A tryptophan on a helix, flanked by acidic and hydrophobic side chains, marks the site considered here on a putative transcriptional regulator from Enterobacteriaceae. The binder is a 115-residue nanobody. All structures and binding outcomes below are computed; none has been measured.

Target sequence: MYLDTSNVQSLKEKLLLCAVNEFAEYGYEGARVDNIVKAAGCSKQTVYHHFGNKENLFIEVLEYTWNDIRQKEKALDFSDLPPQKAIEKIIDFTWDYYIANPWFLKIVHSENQSKGVHYAKSQVS

Starting nanobody: QLQLVESGGGLVQAGGSMRLSCAASRNVPLPFAGWHRQAPGKQRELVAKIFGDRTKYADSVKGRFTISRDNTKNTVYLQMNSLKVEDTAVYYCAAIIFSYGEIYWGQGTQVTVSS

Modelled complex:
């Protein structure tokens, strides 16, 4: 389990985080909605009500995934840094992020195996 | 199955030096690699990292430890000088290999610094 789901108030958000864990562990093809609902403590009907289907759920996972790194990158302070130092700070942050969030690379790798079909349908900028 | 293999650990007296080595079980480049350590009862912490042509160090080891890479051997090193008893820990190599979408960890090598 990569993400802690125990202090999440929204059932939809809990399902999303449980989905991140399942997709990171098994990839898109190997992930099972049954495992996601078991981890979240709900039914398949609830997942399909919120997300429609497995593909849409994975698209939401991709959006969550890229938004997480971008929001943490935005917290970096680049004030008064020359361009070279700003680039160094971004590279340093990215290394630390990947080490702290191993689920990120697993999700991105899963989408690369799908040849980017799901990413093209997402709203990630 | 790719594995990272650490070597070079052991017992050393305070003030001494030691060099750790890290290589993949296959001879592949490690442009994004680092060393972490875990002392008994403590959380694993970053010691040093090398990412492309850049390095970064934990404050506690800066000026005493040097991370480097030998591109002819595809091996990452940690040179540890002026060792202190508080440097005693299991040292783990980590590497990011983007083409596999994975982070690899070695099994660790014990470094013990005696007073």
């Amino acid at each position: 389990m990569y993400l802690d789901t125990s202090n999440v108030q929204s059932l939809k958000e809990k399902l999303l985080l449980c989905a991140v864990n399942e997709f990171a562990e098994y990839g898109y093809e190997g992930a099972r909605v049954d495992n996601i609902v078991k981890a979240a403590g709900c039914s398949k009907q609830t997942v399909y009500h919120h997300f429609g289907n497995k593909e849409n759920l994975f698209i939401e996972v991709l959006e969550y995934t890229w938004n997480d790194i971008r929001q943490k990158e935005k917290a970096l302070d680049f004030s008064d840094l020359p361009p070279q130092k700003a680039i160094e700070k971004i590279i340093d942050f990215t290394w630390d992020y990947y080490i702290a969030n191993p689920w990120f690379l697993k999700i991105v790798h899963s989408e690369n195996q799908s040849k980017g079909v799901h990413y093209a349908k997402s709203q990630v900028s | 199955q790719l594995q990272l293999v650490e070597s070079g650990g052991g017992l050393v007296q305070a003030g001494g030096s030691m060099r750790l080595s890290c290589a993949a079980s296959r001879n592949v480049p490690l442009p994004f690699a680092g060393w972490h350590r875990q002392a008994p009862g403590k959380q694993r912490e970053l010691v040093a990292k090398i990412f492309g042509d850049r390095t970064k160090y934990a404050d506690s080891v800066k000026g005493r430890f040097t991370i480097s890479r030998d591109n002819t051997k595809n091996t990452v090193y940690l040179q540890m000088n002026s060792l202190k008893v508080e440097d005693t820990a299991v040292y783990y190599c980590a590497a990011i290999i983007f083409s596999y979408g994975e982070i690899y960890w070695g099994q660790g090598t014990q470094v013990t610094v005696s007073s």

Numbering is sequential along each chain and follows no antibody scheme. The tryptophan is target W95, which initially meets binder F32, K49 and I96. Each mutant is compared with the working design, the best variant up to that point.

G101→Y alters a CDR3 glycine that only grazes target L105, K106 and H109. Relative to the starting nanobody, the predicted outcome is a gain in binding. The tyrosine rests against target W66, Y98 and V108, suggesting that a suitably shaped side chain fills space that glycine leaves empty. The substitution enters the working design.

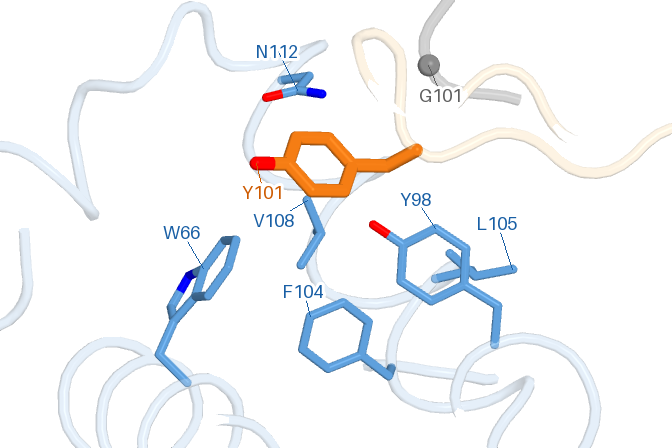
G101→Y near target W66, Y98 and V108, with the old binder overlaid on the new pose (old side chain gray, new orange, target residues blue). Each close-up shows one of several predicted models, with close polar atoms joined by dashes; the text counts only contacts that most of the models share.

Y101→Q replaces the ring lying against target W66, Y98 and V108 with an amide. Once it is made, the binder is expected to hold about as tightly as the working design. Glutamine forms a backbone hydrogen bond with target H109 and also bonds to N112, which may offset the lost packing. Y101 stays.

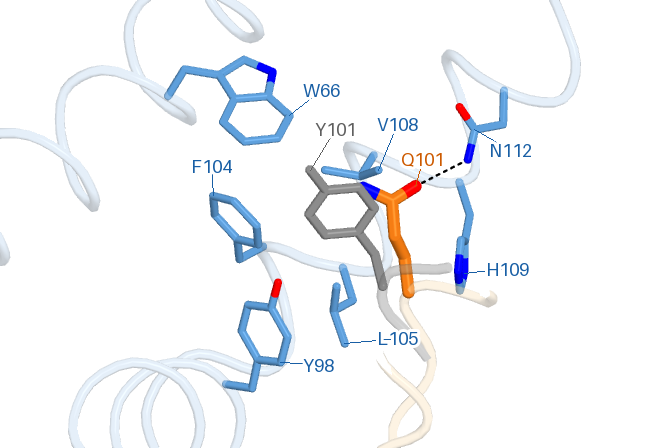
Y101→Q among target W66, Y98, V108, H109 and N112.

E102→S shortens a CDR3 glutamate that pairs with target K106 in the starting model but now only brushes H109. Predicted binding moves downward. Serine scarcely reaches target K106, and binder F98 loses target I91 and T94, although binder Y101 and I103 add contacts. A shift of the loop may be responsible, and E102 is retained.

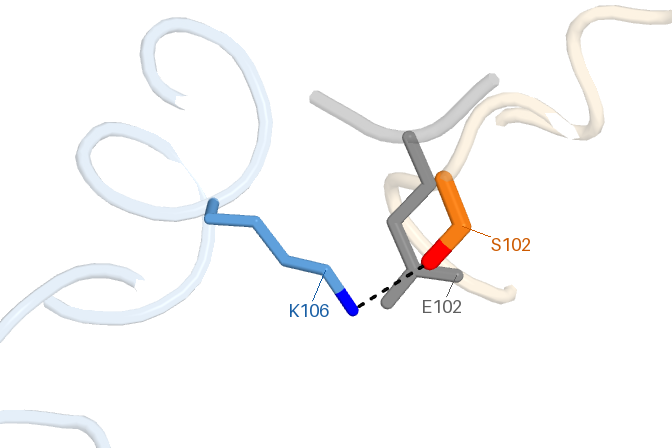
E102→S near target K106, with the old binder overlaid on the new pose.

F32→Y adds a hydroxyl to a CDR1 ring that contacts target I91 and W95. Were the binder to adopt it, modelled binding would be essentially unchanged. Tyrosine keeps the same partners, so the shared ring probably does the work. F32 stays.

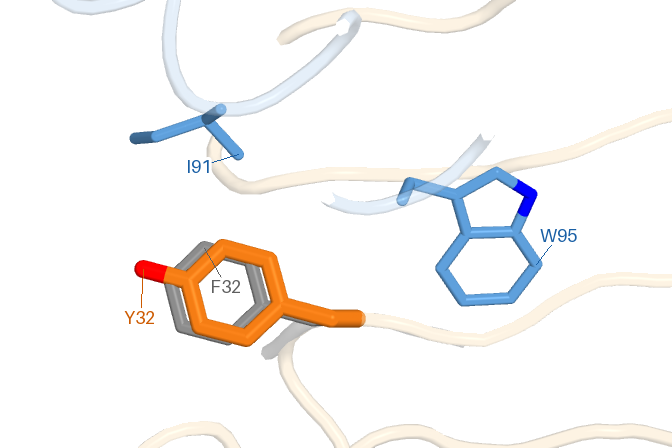
F32→Y beside target I91 and W95.

K49→V replaces a CDR2 lysine that lies along target W95 and forms salt bridges with D92 and D96. The model suggests that this leaves the binder far less tightly bound, with no reliable placement on the target. Valine presumably lacks both the reach and the charge to serve this acidic patch. K49 is kept.

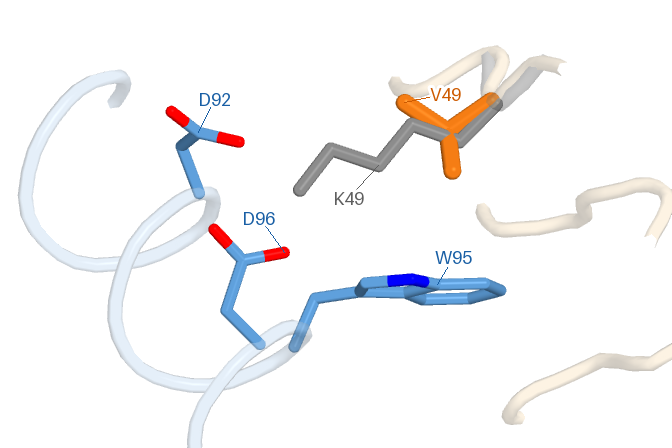
K49→V overlaid on the earlier pose, with target D92, W95 and D96.

E102→L puts a hydrophobic side chain where glutamate skims target H109. Against the working design, the computed outcome is a large loss. The complex is too uncertain for contacts to be read, but the position may need a polar or acidic group. The mutant is set aside.

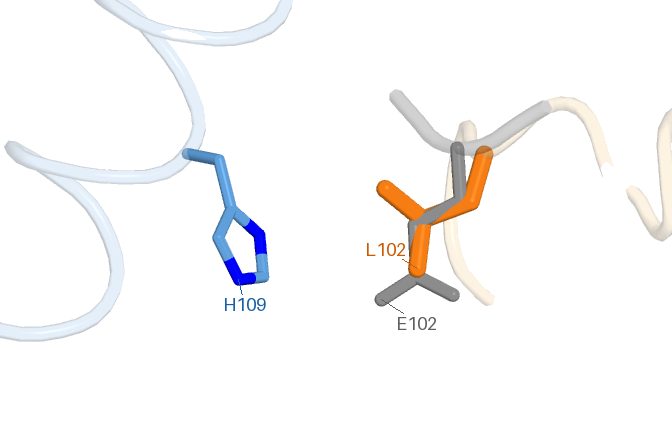
E102→L overlaid on the earlier pose, with target H109.

Y101→M offers target W66, Y98 and V108 a flexible chain in place of the ring. With this change, the predicted grip is about the same. Methionine nestles among target W66, F104, L105 and V108 and makes a backbone hydrogen bond with H109, so aromaticity appears dispensable. The working design keeps tyrosine.

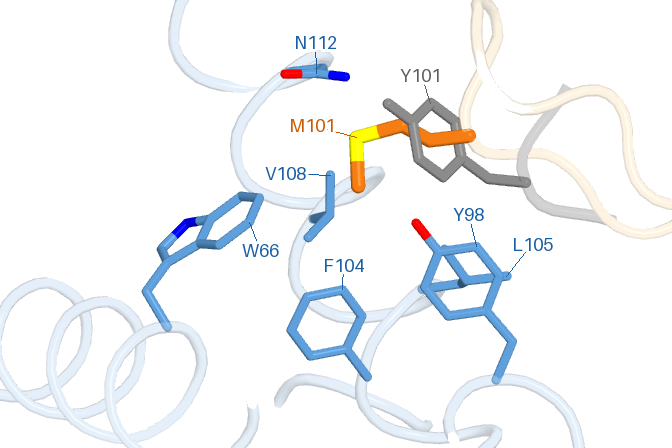
Y101→M among target W66, Y98, F104, L105 and V108.

G34→R introduces a long, charged side chain at a CDR1 glycine in marginal contact with target W95. Predicted binding falls steeply, and no dependable arrangement emerges. Despite the target's nearby aspartates, there is probably too little room for arginine. G34 remains.

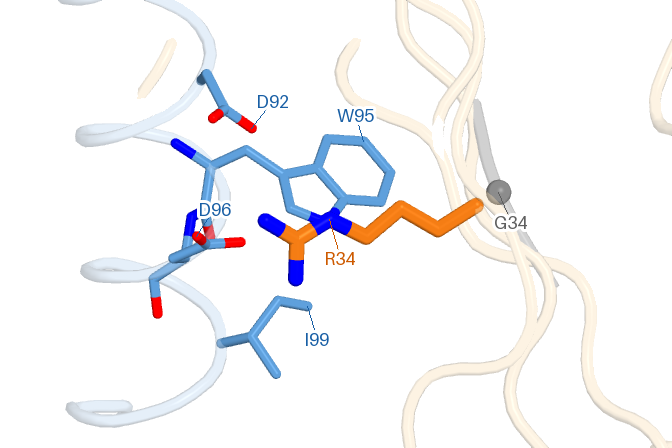
G34→R overlaid on the earlier pose, with target D92, W95, D96 and I99.

I96→Y enlarges a CDR3 residue seated against target W95 and Y98. Adopting it would bring a large predicted loss of binding. The model cannot place this mutant with confidence, perhaps because another ring crowds the target's aromatic pair. I96 is kept.

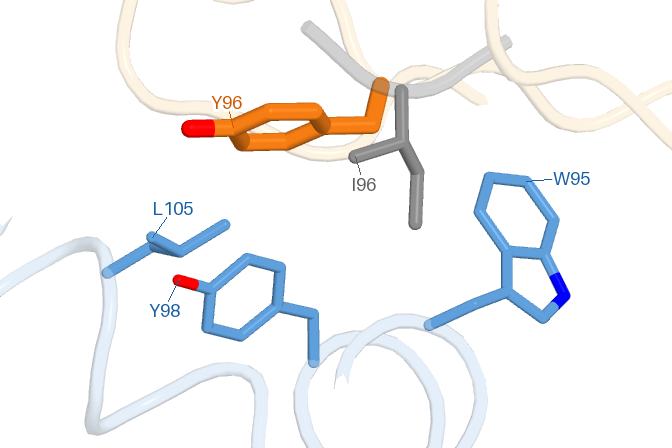
I96→Y near target W95, Y98 and L105.

Y101→I puts a β-branched residue at the contact with target W66, Y98 and V108. By prediction, it leaves the binder much more weakly attached, without a trustworthy pose. Since methionine and glutamine are tolerated, short reach or branching near the backbone is a likelier cause than loss of the ring. Y101 stays.

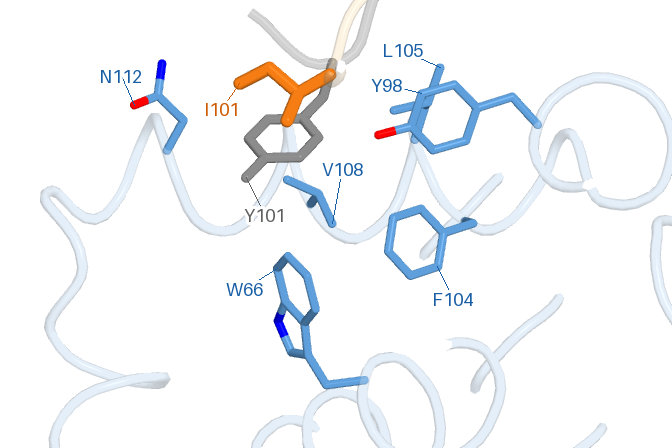
Y101→I among target W66, Y98, L105 and V108.

A33→V enlarges a CDR1 alanine that hardly meets target W95. The computed outcome is a wash. Valine is equally peripheral, and a new contact between binder I103 and target Y98 brings no evident benefit. The substitution is not carried forward.

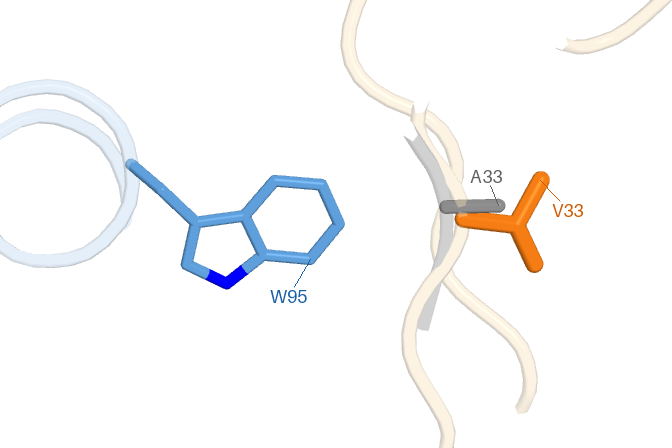
A33→V near target W95.

I96→A trims the side chain that meets target W95 and Y98. Once trimmed, the binder is expected to hold far more loosely, and its position becomes uncertain. Alanine probably leaves a gap; with the tyrosine result, this suggests a narrow size preference. I96 remains.

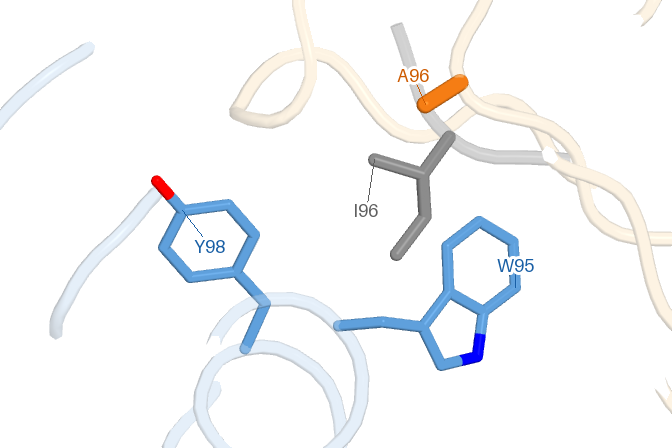
I96→A beside target W95 and Y98.

E102→V exchanges the glutamate at the edge of target H109 for a small, branched hydrophobe. The direction of predicted binding is sharply downward, with no well-defined complex. Serine costs less than leucine or valine, consistent with a need for polarity and perhaps charge, though the sparse contacts do not establish this. E102 stays.

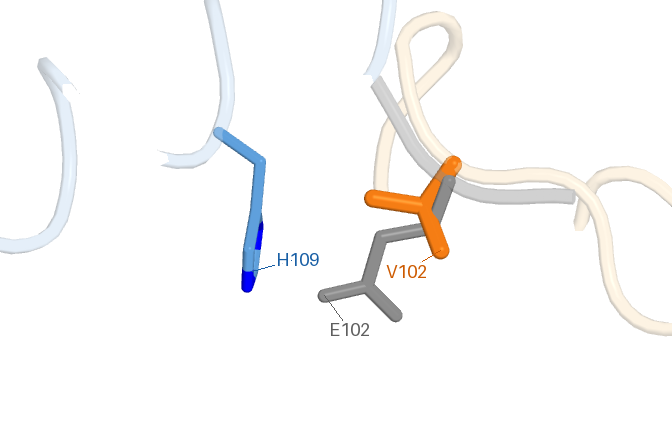
E102→V overlaid on the earlier pose, with target H109.

Y101→W presents a larger ring to target W66, Y98 and V108. Were it adopted, modelled binding would decline. Tryptophan retains only W66, while binder F98 loses target I91 and T94 and binder K56 loses its packing against target D92. The extra bulk may displace the nanobody, and tyrosine is kept.

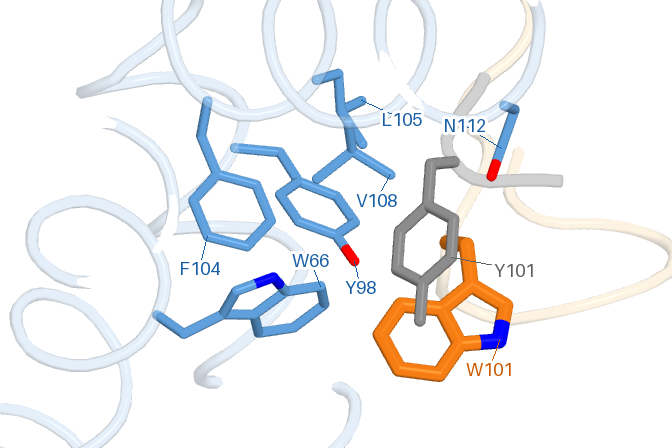
Y101→W among target W66, Y98, F104 and V108.

A94→V adds two methyl groups at the base of CDR3, where alanine just reaches target W95. This probably leaves the binder more tightly bound, according to the model. Valine now sits against the tryptophan, plausibly closing a small hydrophobic gap. V94 joins the working design.

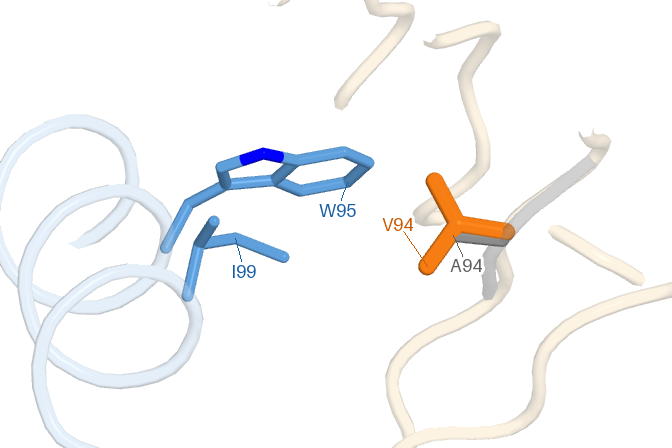
A94→V beside target W95 and I99.

A33→M lengthens the CDR1 residue on the fringe of target W95. Compared with the updated working design, the predicted outcome is a gain. Methionine itself still makes little contact, while binder F98 acquires a backbone hydrogen bond with target Y98 and binder F51 loses target D92. Its own contacts do not explain the gain, which may reflect a loop adjustment that valine does not produce. M33 is carried forward.

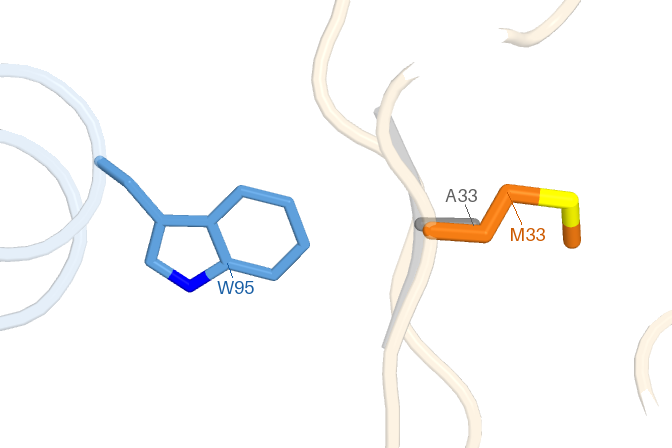
A33→M near target W95.

R54→Y replaces a CDR2 arginine that leans on target E88 and forms a salt bridge with it, but lies near the like charge of target K85. After the exchange, the binder is expected to grip about as tightly as before. Tyrosine contacts target E88 and D92 and hydrogen-bonds to the latter, while binder H36 and K49 add packing against target W95 and D92, respectively. These may balance the lost ion pair. R54 stays.

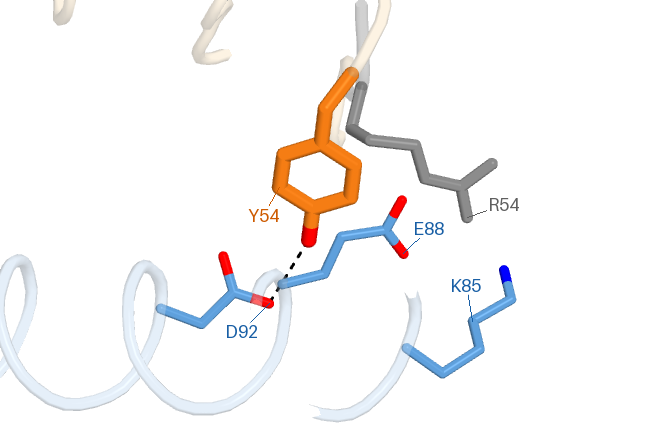
R54→Y near target K85, E88 and D92.

I103→L moves the branch point of a CDR3 side chain touching target Y98, I99 and L105. Predicted binding shows no clear movement. Leucine meets the same residues, suggesting that this hydrophobic patch accepts either shape. I103 is retained.

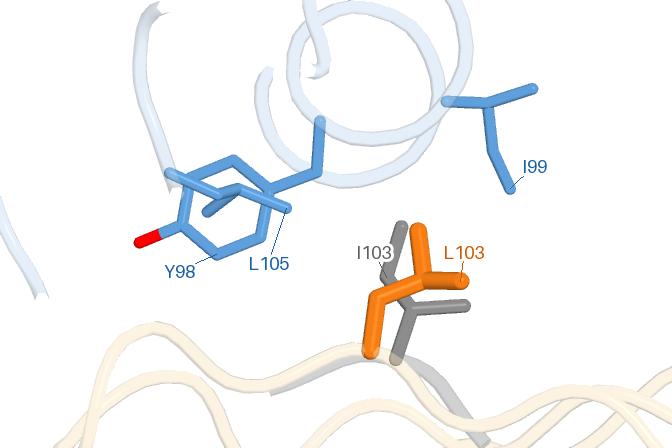
I103→L beside target Y98, I99 and L105.

F51→L substitutes a smaller, aliphatic side chain for a CDR2 ring resting on target E88 and I91. Taking it on would improve computed binding. Leucine fits against target I91, D92 and W95. Binder R54 gains a salt bridge with target D92 and a hydrogen bond to the E88 backbone, and is no longer close to K85, while binder K49 gives up its bridge to D92. Both closer packing and better placement of the arginine may contribute. L51 is adopted.

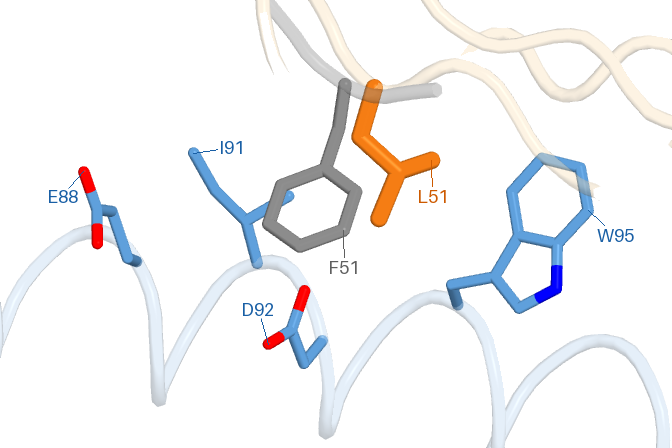
F51→L among target E88, I91, D92 and W95.

The best design of the series carries A33→M + F51→L + A94→V + G101→Y. It is predicted to bind far better than the starting nanobody, and its interface is modelled with confidence.

Final sequence: QLQLVESGGGLVQAGGSMRLSCAASRNVPLPFMGWHRQAPGKQRELVAKILGDRTKYADSVKGRFTISRDNTKNTVYLQMNSLKVEDTAVYYCVAIIFSYYEIYWGQGTQVTVSS

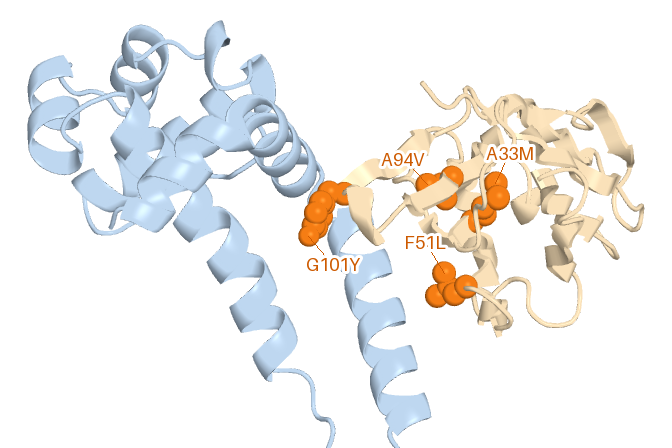
The final complex, with the target pale blue, the binder pale orange and side chains that differ from the start as orange spheres.

The predictions favor a binder that surrounds target W95 with closely fitted side chains, here binder F32, L51, V94, I96, F98 and the aliphatic stem of K49. Size appears to matter: valine is preferred to alanine at binder position 94, leucine to phenylalanine at 51, and isoleucine to both alanine and tyrosine at 96. Position 32 accepts phenylalanine or tyrosine, and 103 isoleucine or leucine. Methionine is favored at 33, apparently indirectly.

Along the target's acidic edge, binder K49 pairs with target D96 and binder R54 with target E88 and D92, although tyrosine serves about as well at 54. Toward target W66, Y98 and V108, binder position 101 is best served by a side chain with reach and moderate bulk, such as tyrosine, methionine or glutamine. The predictions also favor keeping glutamate at binder position 102. They argue against leucine or valine there, isoleucine or tryptophan at 101, valine at 49, and arginine in place of G34.